Engineer: The target is the ribonuclease P protein component: MQKAERLSSKKEIALLFKAGQNFFIAPLQVIYLHNQNLSENLLQAAFTVSKRKMPLAVNRNRIKRLMREAYRLNNSELKALLLEKKIPLSVVFIYTGNNLTTFNEIENKFKLVLKRLHATFSSDK

The starting nanobody, numbered sequentially along its chain, is: QVQLVESGGALVQPGGSLRLSCAASGFTLSQNITRWYRQAPGKEREWVAGMGFDVEFKSYEDSVKGRFTISRDDARNTVYLQMNSLKPEDTAVYYCNVDIAPEYWGQGTQVTVSS

The predicted pose of the binder on its target:
């Protein structure tokens, strides 16, 4: 994932919690915001895992790697849509499961999540 | 049907504490971002705090950090705002909010900080 596609600013992540919209497709919570301050990068993403539900860092890092890969492999239609409509979007994906999962299972959920986001912005002008 | 009902607002002296409650019905708080806003007379409504799906994902407006704590009781489907070290500038009507397209707001609860 390109550095420009990473949502890493504490300020920008706080803005998602302040003003973002959200939905939940278990085990993923998705918070997103049409971020008009970003003119060059039309889709930025962050990936987090609950420390309370997964206390071991090695397990959280493994889940984060699976999420980033699932996102990278499946985001092309959403990126194309956002570029066409000139919609800069910030998203945080939160894994809320208590247990490790397989790449296949998390990829299937990411396909659903990214399809939901695509549908949301397809109907928006 | 979605409803949000705030309670716990009161008159308190500077330095005092209050806990506000927001009881939700018609949806599950633990699957949504829940936010507290406040509005002082003659001013625009301002965001105070937000809590994500997991209780560890919390965010606060700078002027309330360290004094206010947002929390949630999933069994009661209720979000709280613990307000400590209250100041006169905290005087406002406090609202809870969820934005699941559409937005939902409670009716508000009055907090007055005055000596």
């Amino acid at each position: 994932m390109q550095k420009a596609e990473r949502l890493s600013s504490k300020k920008e992540i706080a803005l998602l919690f302040k003003a973002g919209q959200n939905f939940f497709i278990a085990p993923l919570q998705v918070i997103y915001l049409h971020n008009q301050n970003l003119s060059e990068n039309l889709l930025q993403a962050a990936f987090t895992v609950s420390k309370r539900k997964m206390p071991l860092a090695v397990n959280r890092n493994r889940i984060k790697r699976l999420m980033r890969e699932a996102y990278r492999l499946n985001n092309s239609e959403l990126k194309a849509l956002l570029l066409e409509k000139k919609i800069p979007l910030s998203v945080v994906f939160i894994y809320t499961g208590n247990n490790l999962t397989t790449f296949n299972e998390i990829e299937n959920k990411f396909k659903l999540v990214l399809k939901r986001l695509h549908a949301t912005f397809s109907s928006d002008k | 049907q979605v409803q949000l009902v705030e309670s716990g607002g009161a008159l308190v002296q500077p330095g005092g504490s209050l806990r506000l409650s927001c009881a939700a019905s018609g949806f599950t708080l633990s699957q949504n971002i829940t936010r507290w806003y406040r509005q002082a007379p003659g001013k625009e409504r301002e965001w105070v705090a937000g809590m994500g799906f997991d209780v560890e994902f919390k965010s606060y407006e700078d002027s309330v950090k360290g004094r206010f704590t947002i929390s949630r009781d999933d069994a009661r489907n209720t979000v709280y705002l613990q307000m400590n070290s209250l100041k006169p500038e905290d005087t406002a009507v406090y609202y809870c909010n969820v934005d699941i397209a559409p937005e939902y707001w409670g009716q508000g609860t009055q907090v007055t900080v005055s000596s």

Analyst: All structures and binding outcomes here are computed predictions, not measurements.

Engineer: What does Val55Ser + Glu56Ile + Phe57Ser do in the binder's CDR2?

Analyst: Its predicted effect is strongly negative, so the starting nanobody remains the template. Originally, Val55 rests against target Arg52, Glu56 hydrogen-bonds to the target backbone at Lys51 and Arg52, and Phe57 contacts target Phe17, Thr48, Ser50 and Ile94. The mutant has no reliable pose to compare.

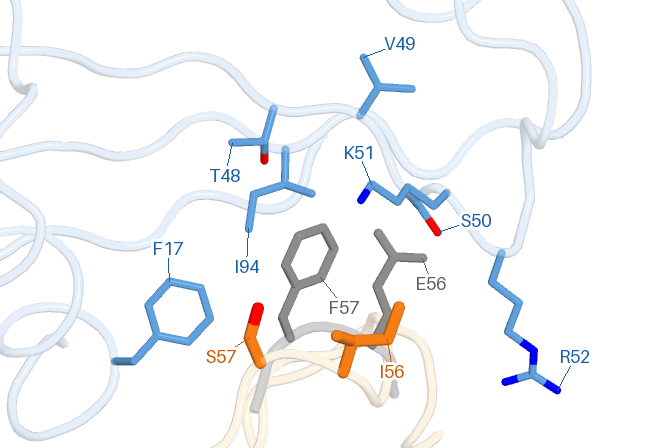
Phe57Ser and Glu56Ile, with old side chains gray and new ones orange, near target Phe17, Lys51 and Arg52 in blue. Here and below, any dashes link polar atoms that lie close in one sampled model; some don't hold up in repeat predictions, and the text doesn't count them.

Engineer: And Gln31Arg + Phe53Tyr + Glu56Leu?

Analyst: The effect is predicted to be negative. In the template, CDR1's Gln31 and CDR2's Phe53 both lean on target Phe24. The new placement is uncertain, and no single mutation can be blamed.

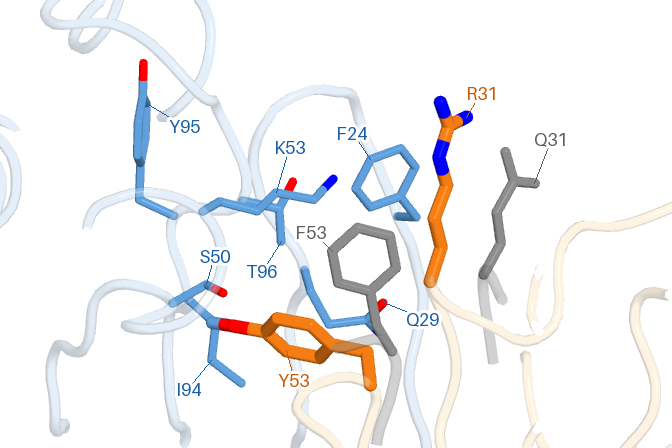
Phe53Tyr and Gln31Arg near target Phe24, Gln29 and Thr96.

Engineer: How about Gln31Ser + Val55Thr + Glu56Gln?

Analyst: Negative again. Glutamine removes the charge from Glu56, which may suit the target's Lys51 and Arg52 loop, but the new contacts cannot be read with confidence.

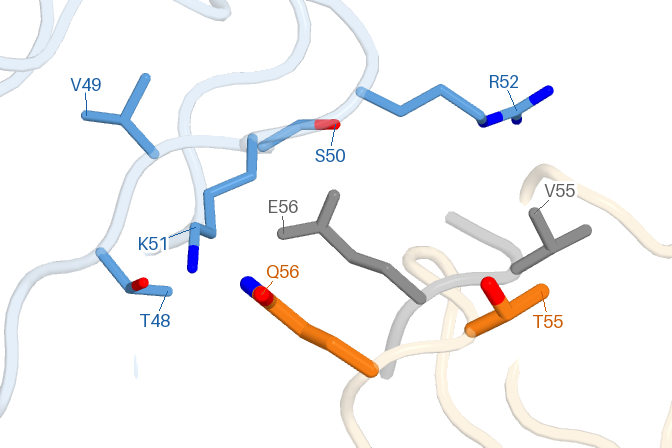
Glu56Gln and Val55Thr beside target Ser50, Lys51 and Arg52.

Engineer: What comes of Ile33Phe + Glu56Asn + Phe57Tyr?

Analyst: A large negative predicted effect. CDR1's Ile33 originally fits against target Asn22 and Ile31. Extra bulk at binder positions 33 and 57 might crowd the interface, though no dependable pose confirms that.

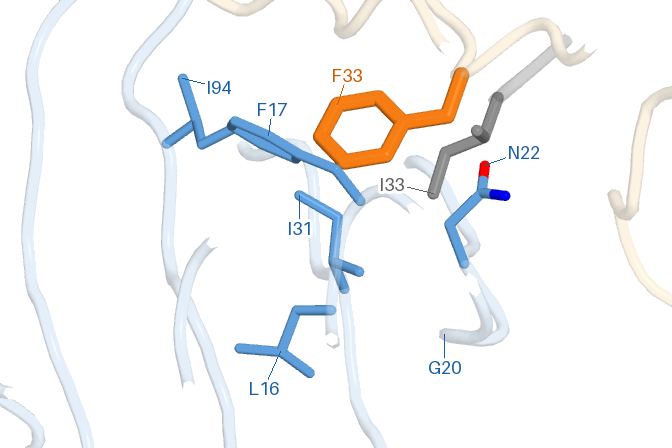
Ile33Phe near target Phe17, Asn22 and Ile31.

Engineer: And Phe57Ile alone?

Analyst: The prediction is negative, with an unresolved pose. Isoleucine is still hydrophobic but smaller, so in this template it may cover the patch around target Phe17 and Ile94 less well.

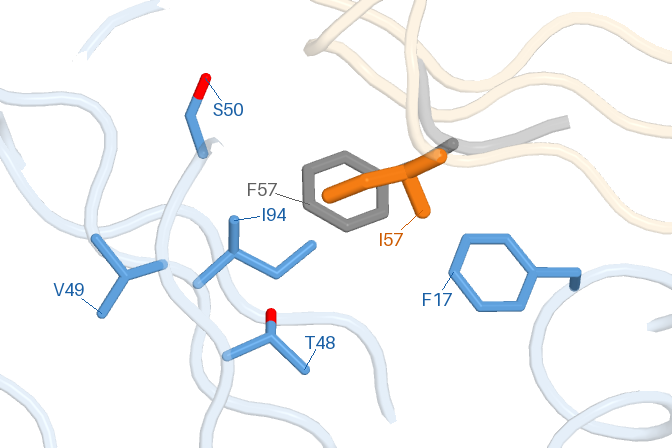
Phe57Ile facing target Phe17, Thr48 and Ile94.

Engineer: What about Phe53Tyr alone?

Analyst: Essentially neutral. Tyrosine keeps the contacts with target Phe24, Gln29 and Thr96, adding a backbone hydrogen bond with Gln29 and a hydrogen bond to target Lys53. These bring no clear gain, so the template stays.

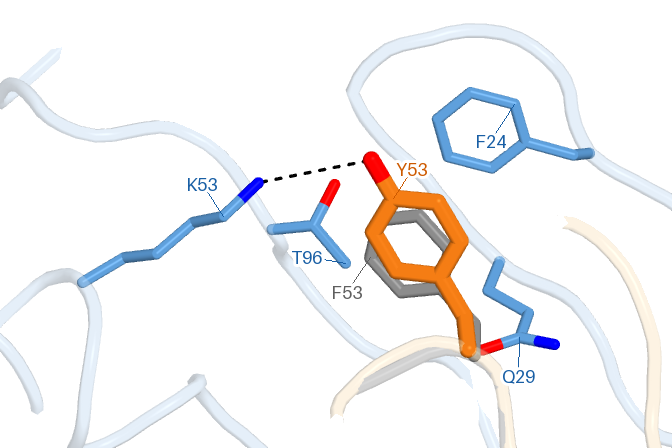
Phe53Tyr among target Phe24, Gln29, Lys53 and Thr96.

Engineer: How does Ile33Leu fare?

Analyst: The prediction is about unchanged, and the mutation is not kept. Leucine retains target Asn22 and Ile31 as neighbours and reaches Phe17, but the backbone hydrogen bond with Asn22 disappears, perhaps an even trade.

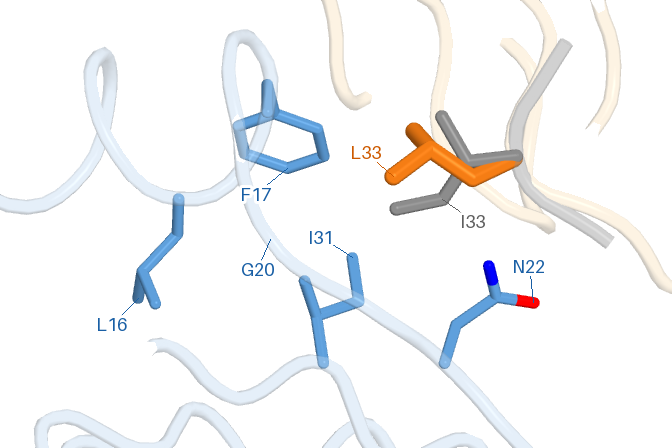
Ile33Leu beside target Phe17, Asn22 and Ile31.

Engineer: And Gln31Pro + Phe57Ile + Asp99Tyr?

Analyst: This design comes out negative, without a trustworthy pose. In the template, CDR3's Asp99 only grazes target Gln21 and Asn22. Phe57Ile was already unfavorable alone, so the other mutations are hard to judge.

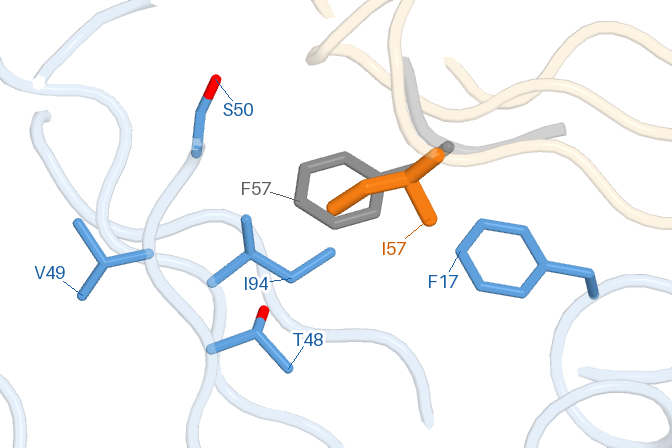
Phe57Ile near target Phe17, Ser50 and Ile94.

Engineer: What does Asp54Tyr do?

Analyst: Its predicted effect is negative. This CDR2 aspartate hydrogen-bonds to target Ser50 and forms a salt bridge with Arg52. A bulky, uncharged tyrosine cannot make that bridge, a plausible cause, although its own placement is uncertain.

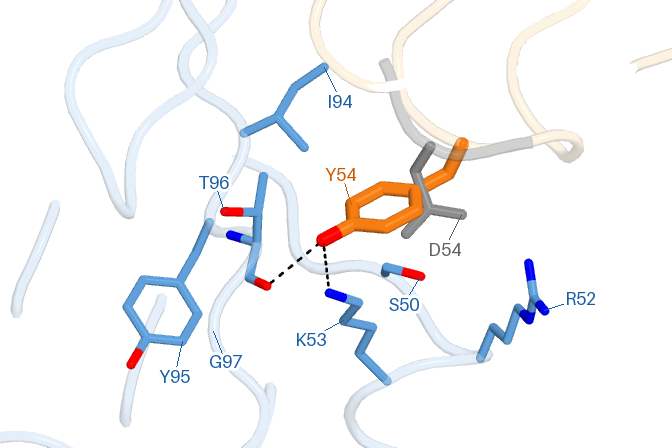
Asp54Tyr near target Ser50, Arg52 and Lys53.

Engineer: And Phe53Arg?

Analyst: Roughly neutral, leaving the template in place. Arginine still lies against target Phe24 and Gln29 and gains a backbone hydrogen bond with Gln29, but leaves Thr96. Binder Gln31 and Arg35 also lose touch with target Phe24 and Ala19, respectively. A ring seems optional here.

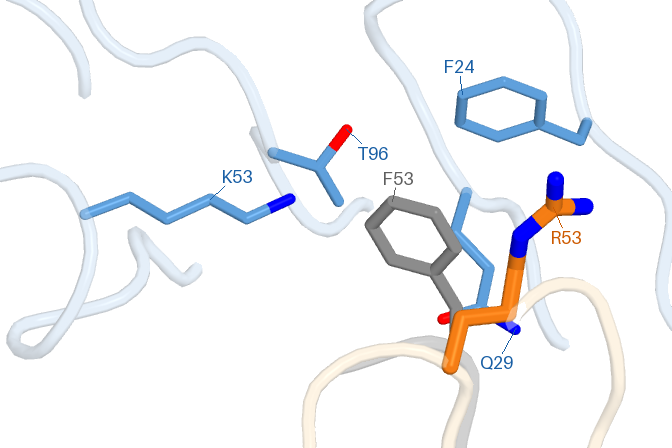
Phe53Arg with target Phe24, Gln29 and Thr96.

Engineer: What about Glu56Phe + Ser59Pro + Asp99Glu?

Analyst: The modelled effect is negative. Phenylalanine cannot reproduce Glu56's hydrogen bonds, and proline might distort CDR2 where Ser59 brushes target Ala14 and Phe17. Without a credible pose, either cause is conjecture.

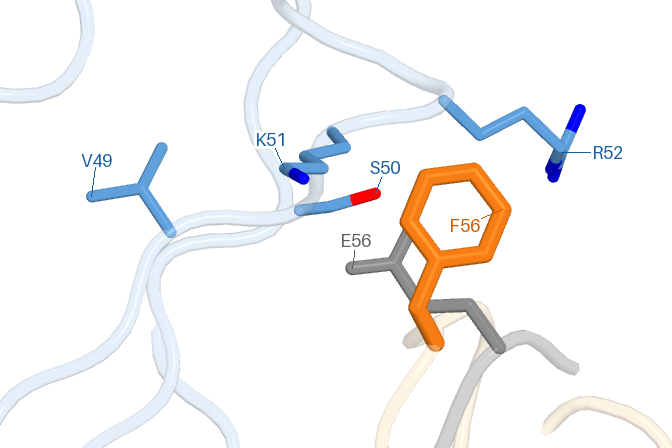
Glu56Phe beside target Ser50, Lys51 and Arg52.

Engineer: What happens with Gly52Ala?

Analyst: The predicted effect is strongly positive, and this design becomes the template. Glycine scarcely reaches target Phe17, whereas alanine's methyl group sits against it. Binder Gln31 also gains backbone hydrogen bonds with target Asn22 and Gln29, and binder Asn32 hydrogen-bonds to Asn22. Filling a small hydrophobic gap and stiffening CDR2 may help CDR1 settle too.

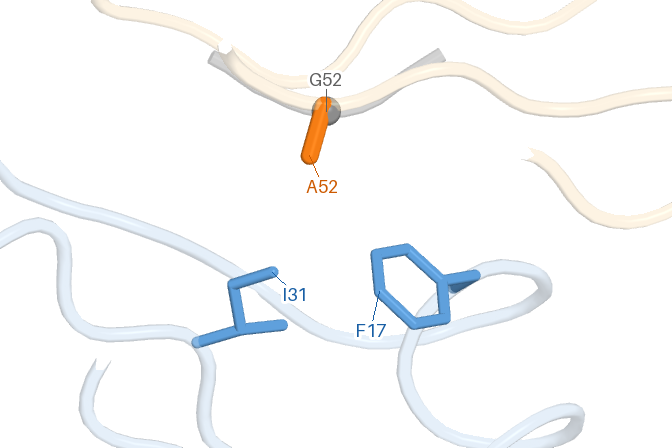
Gly52Ala next to target Phe17 and Ile31.

Engineer: On that template, what does Ile33Leu + Phe53Tyr + Asp99Trp give?

Analyst: A negative prediction. Leu33 adds contact with target Phe17, Tyr53 trades target Lys53 for Gln29, and Trp99 touches target Gln21 as aspartate did. Binder Gln31, however, loses both backbone hydrogen bonds and its contact with target Phe24, which may contribute.

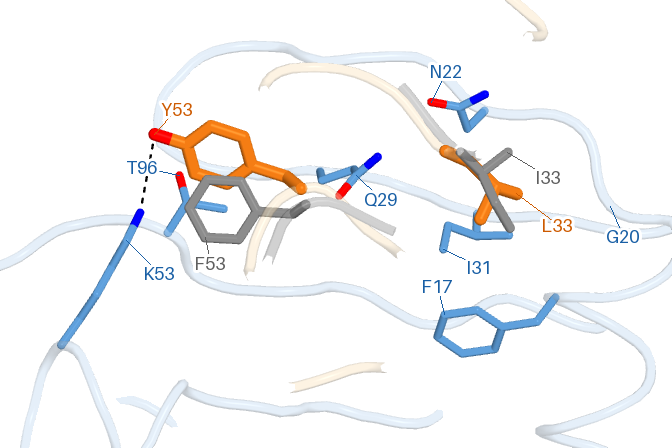
Ile33Leu and Phe53Tyr near target Phe17, Asn22 and Gln29.

Engineer: And Ile33Leu + Phe53Tyr + Lys58Thr?

Analyst: Here the predicted effect is positive, and all three join the template. Leu33 reaches target Phe17 while keeping its backbone bond with Asn22. Tyr53 stays against target Lys53 and Thr96 and adds hydrogen bonds with Gln29 and Lys53. CDR2's Thr58 just skims target Phe17, where lysine had no stable contact. Binder Asp99 gains a backbone bond with target Asn22, although binder Gln31 and Asn32 lose their hydrogen bonds. No one mutation can take the credit.

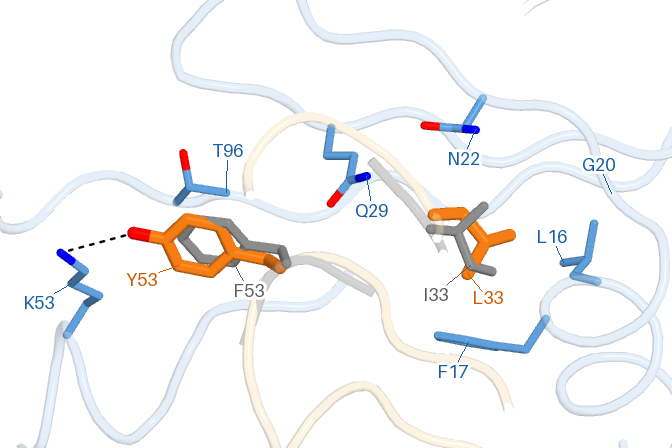
Ile33Leu and Phe53Tyr with target Phe17, Gln29 and Lys53.

Engineer: What about Asp99Trp by itself?

Analyst: It is negative, so aspartate stays. Both residues touch target Gln21 and make a backbone hydrogen bond with Asn22, so the contacts do not explain the decline.

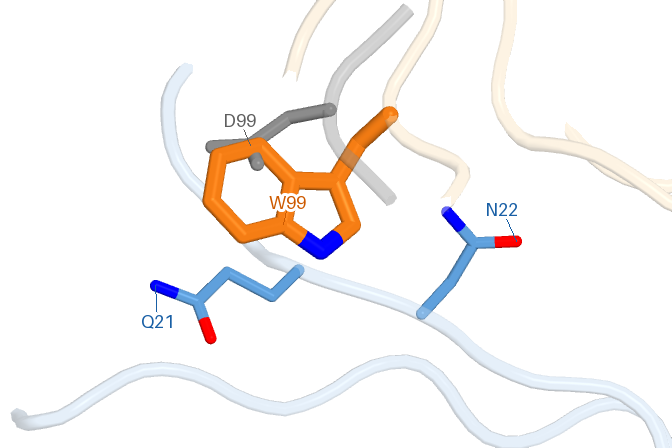
Asp99Trp beside target Gln21 and Asn22.

Engineer: How does Gln31Pro + Glu56Asp + Phe57Ile turn out?

Analyst: The prediction is positive, making this the new template. Pro31 stays on target Phe24 and restores the backbone bond with Gln29. The shorter Asp56 keeps the charge and the hydrogen bonds to target Ser50, Lys51 and Arg52, shifting its packing from Lys51 to Arg52. Ile57 meets the same residues as phenylalanine.

Elsewhere, binder Trp47, Tyr53 and Asp54 gain contacts with target Phe17, Phe24 and Ser50, respectively, while Ala52 leaves target Phe17 and Tyr53 leaves target Lys53. Phe57Ile was negative alone on the starting nanobody, so its effect may depend on its neighbours or be outweighed here.

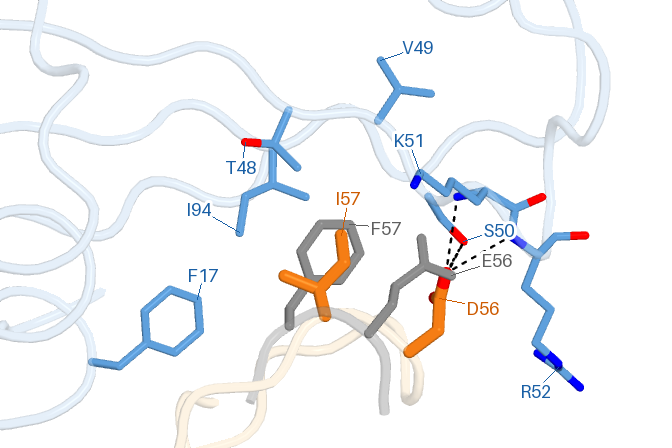
Phe57Ile and Glu56Asp near target Phe17, Ser50 and Arg52.

Engineer: And Asn32Thr + Ser59Ile + Asp99Asn?

Analyst: Strongly negative in the prediction, so the template stands. Binder position 32 remains marginal, Ile59 adds target Ala14 to its Phe17 contact, and Asn99 adds target Gln21. Yet binder Trp47, Val55 and Asp56 lose packing against target Phe17, Arg52 and Ser50, respectively. The bulkier Ile59 might shift the binder, or the lost charge at 99 might matter.

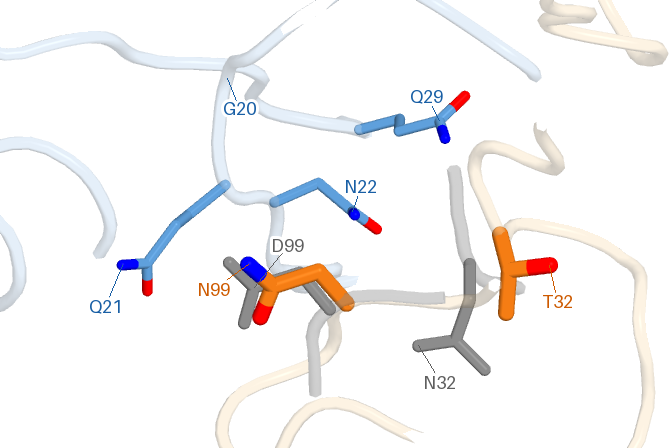
Asp99Asn and Asn32Thr near target Gln21, Asn22 and Gln29.

Engineer: Which design is best overall?

Analyst: The one carrying Gln31Pro + Ile33Leu + Gly52Ala + Phe53Tyr + Glu56Asp + Phe57Ile + Lys58Thr. Its interface is confidently modelled, and it is predicted to bind far better than the start: QVQLVESGGALVQPGGSLRLSCAASGFTLSPNLTRWYRQAPGKEREWVAGMAYDVDITSYEDSVKGRFTISRDDARNTVYLQMNSLKPEDTAVYYCNVDIAPEYWGQGTQVTVSS

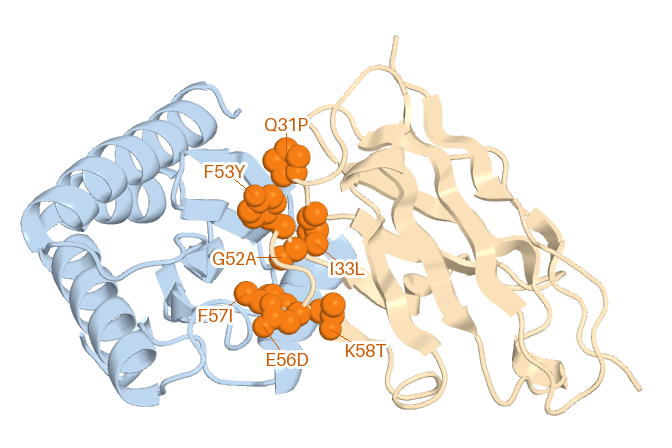
The final complex, with the target pale blue, the binder pale orange and mutated side chains as orange spheres.

Engineer: What does this target want from a binder?

Analyst: The predictions favor hydrophobic cover around target Phe17, supplied by binder Leu33, Trp47 and Ile57. Nearby, alanine in place of binder Gly52 is the clearest single gain, even though its direct contact later disappears.

They also favor acidic residues at binder positions 54 and 56, facing the target's basic Lys51 to Lys53 loop, where Asp54 ends up paired with Lys53. Binder Pro31 and Tyr53 cover target Phe24 and form backbone bonds with Gln29, though position 53 tolerates alternatives. Binder Leu33 and Asp99 make backbone bonds with target Asn22, and the unmutated Arg35 hydrogen-bonds to the target backbone at Phe17, Lys18 and Gly20.

The predictions disfavor tyrosine at binder position 54 and tryptophan at 99. Every design that removes the acid at 56 or otherwise replaces Asp99 also fares worse, though always alongside other mutations. Extra contacts alone do not guarantee a predicted gain, so each mutation is best judged in its current template.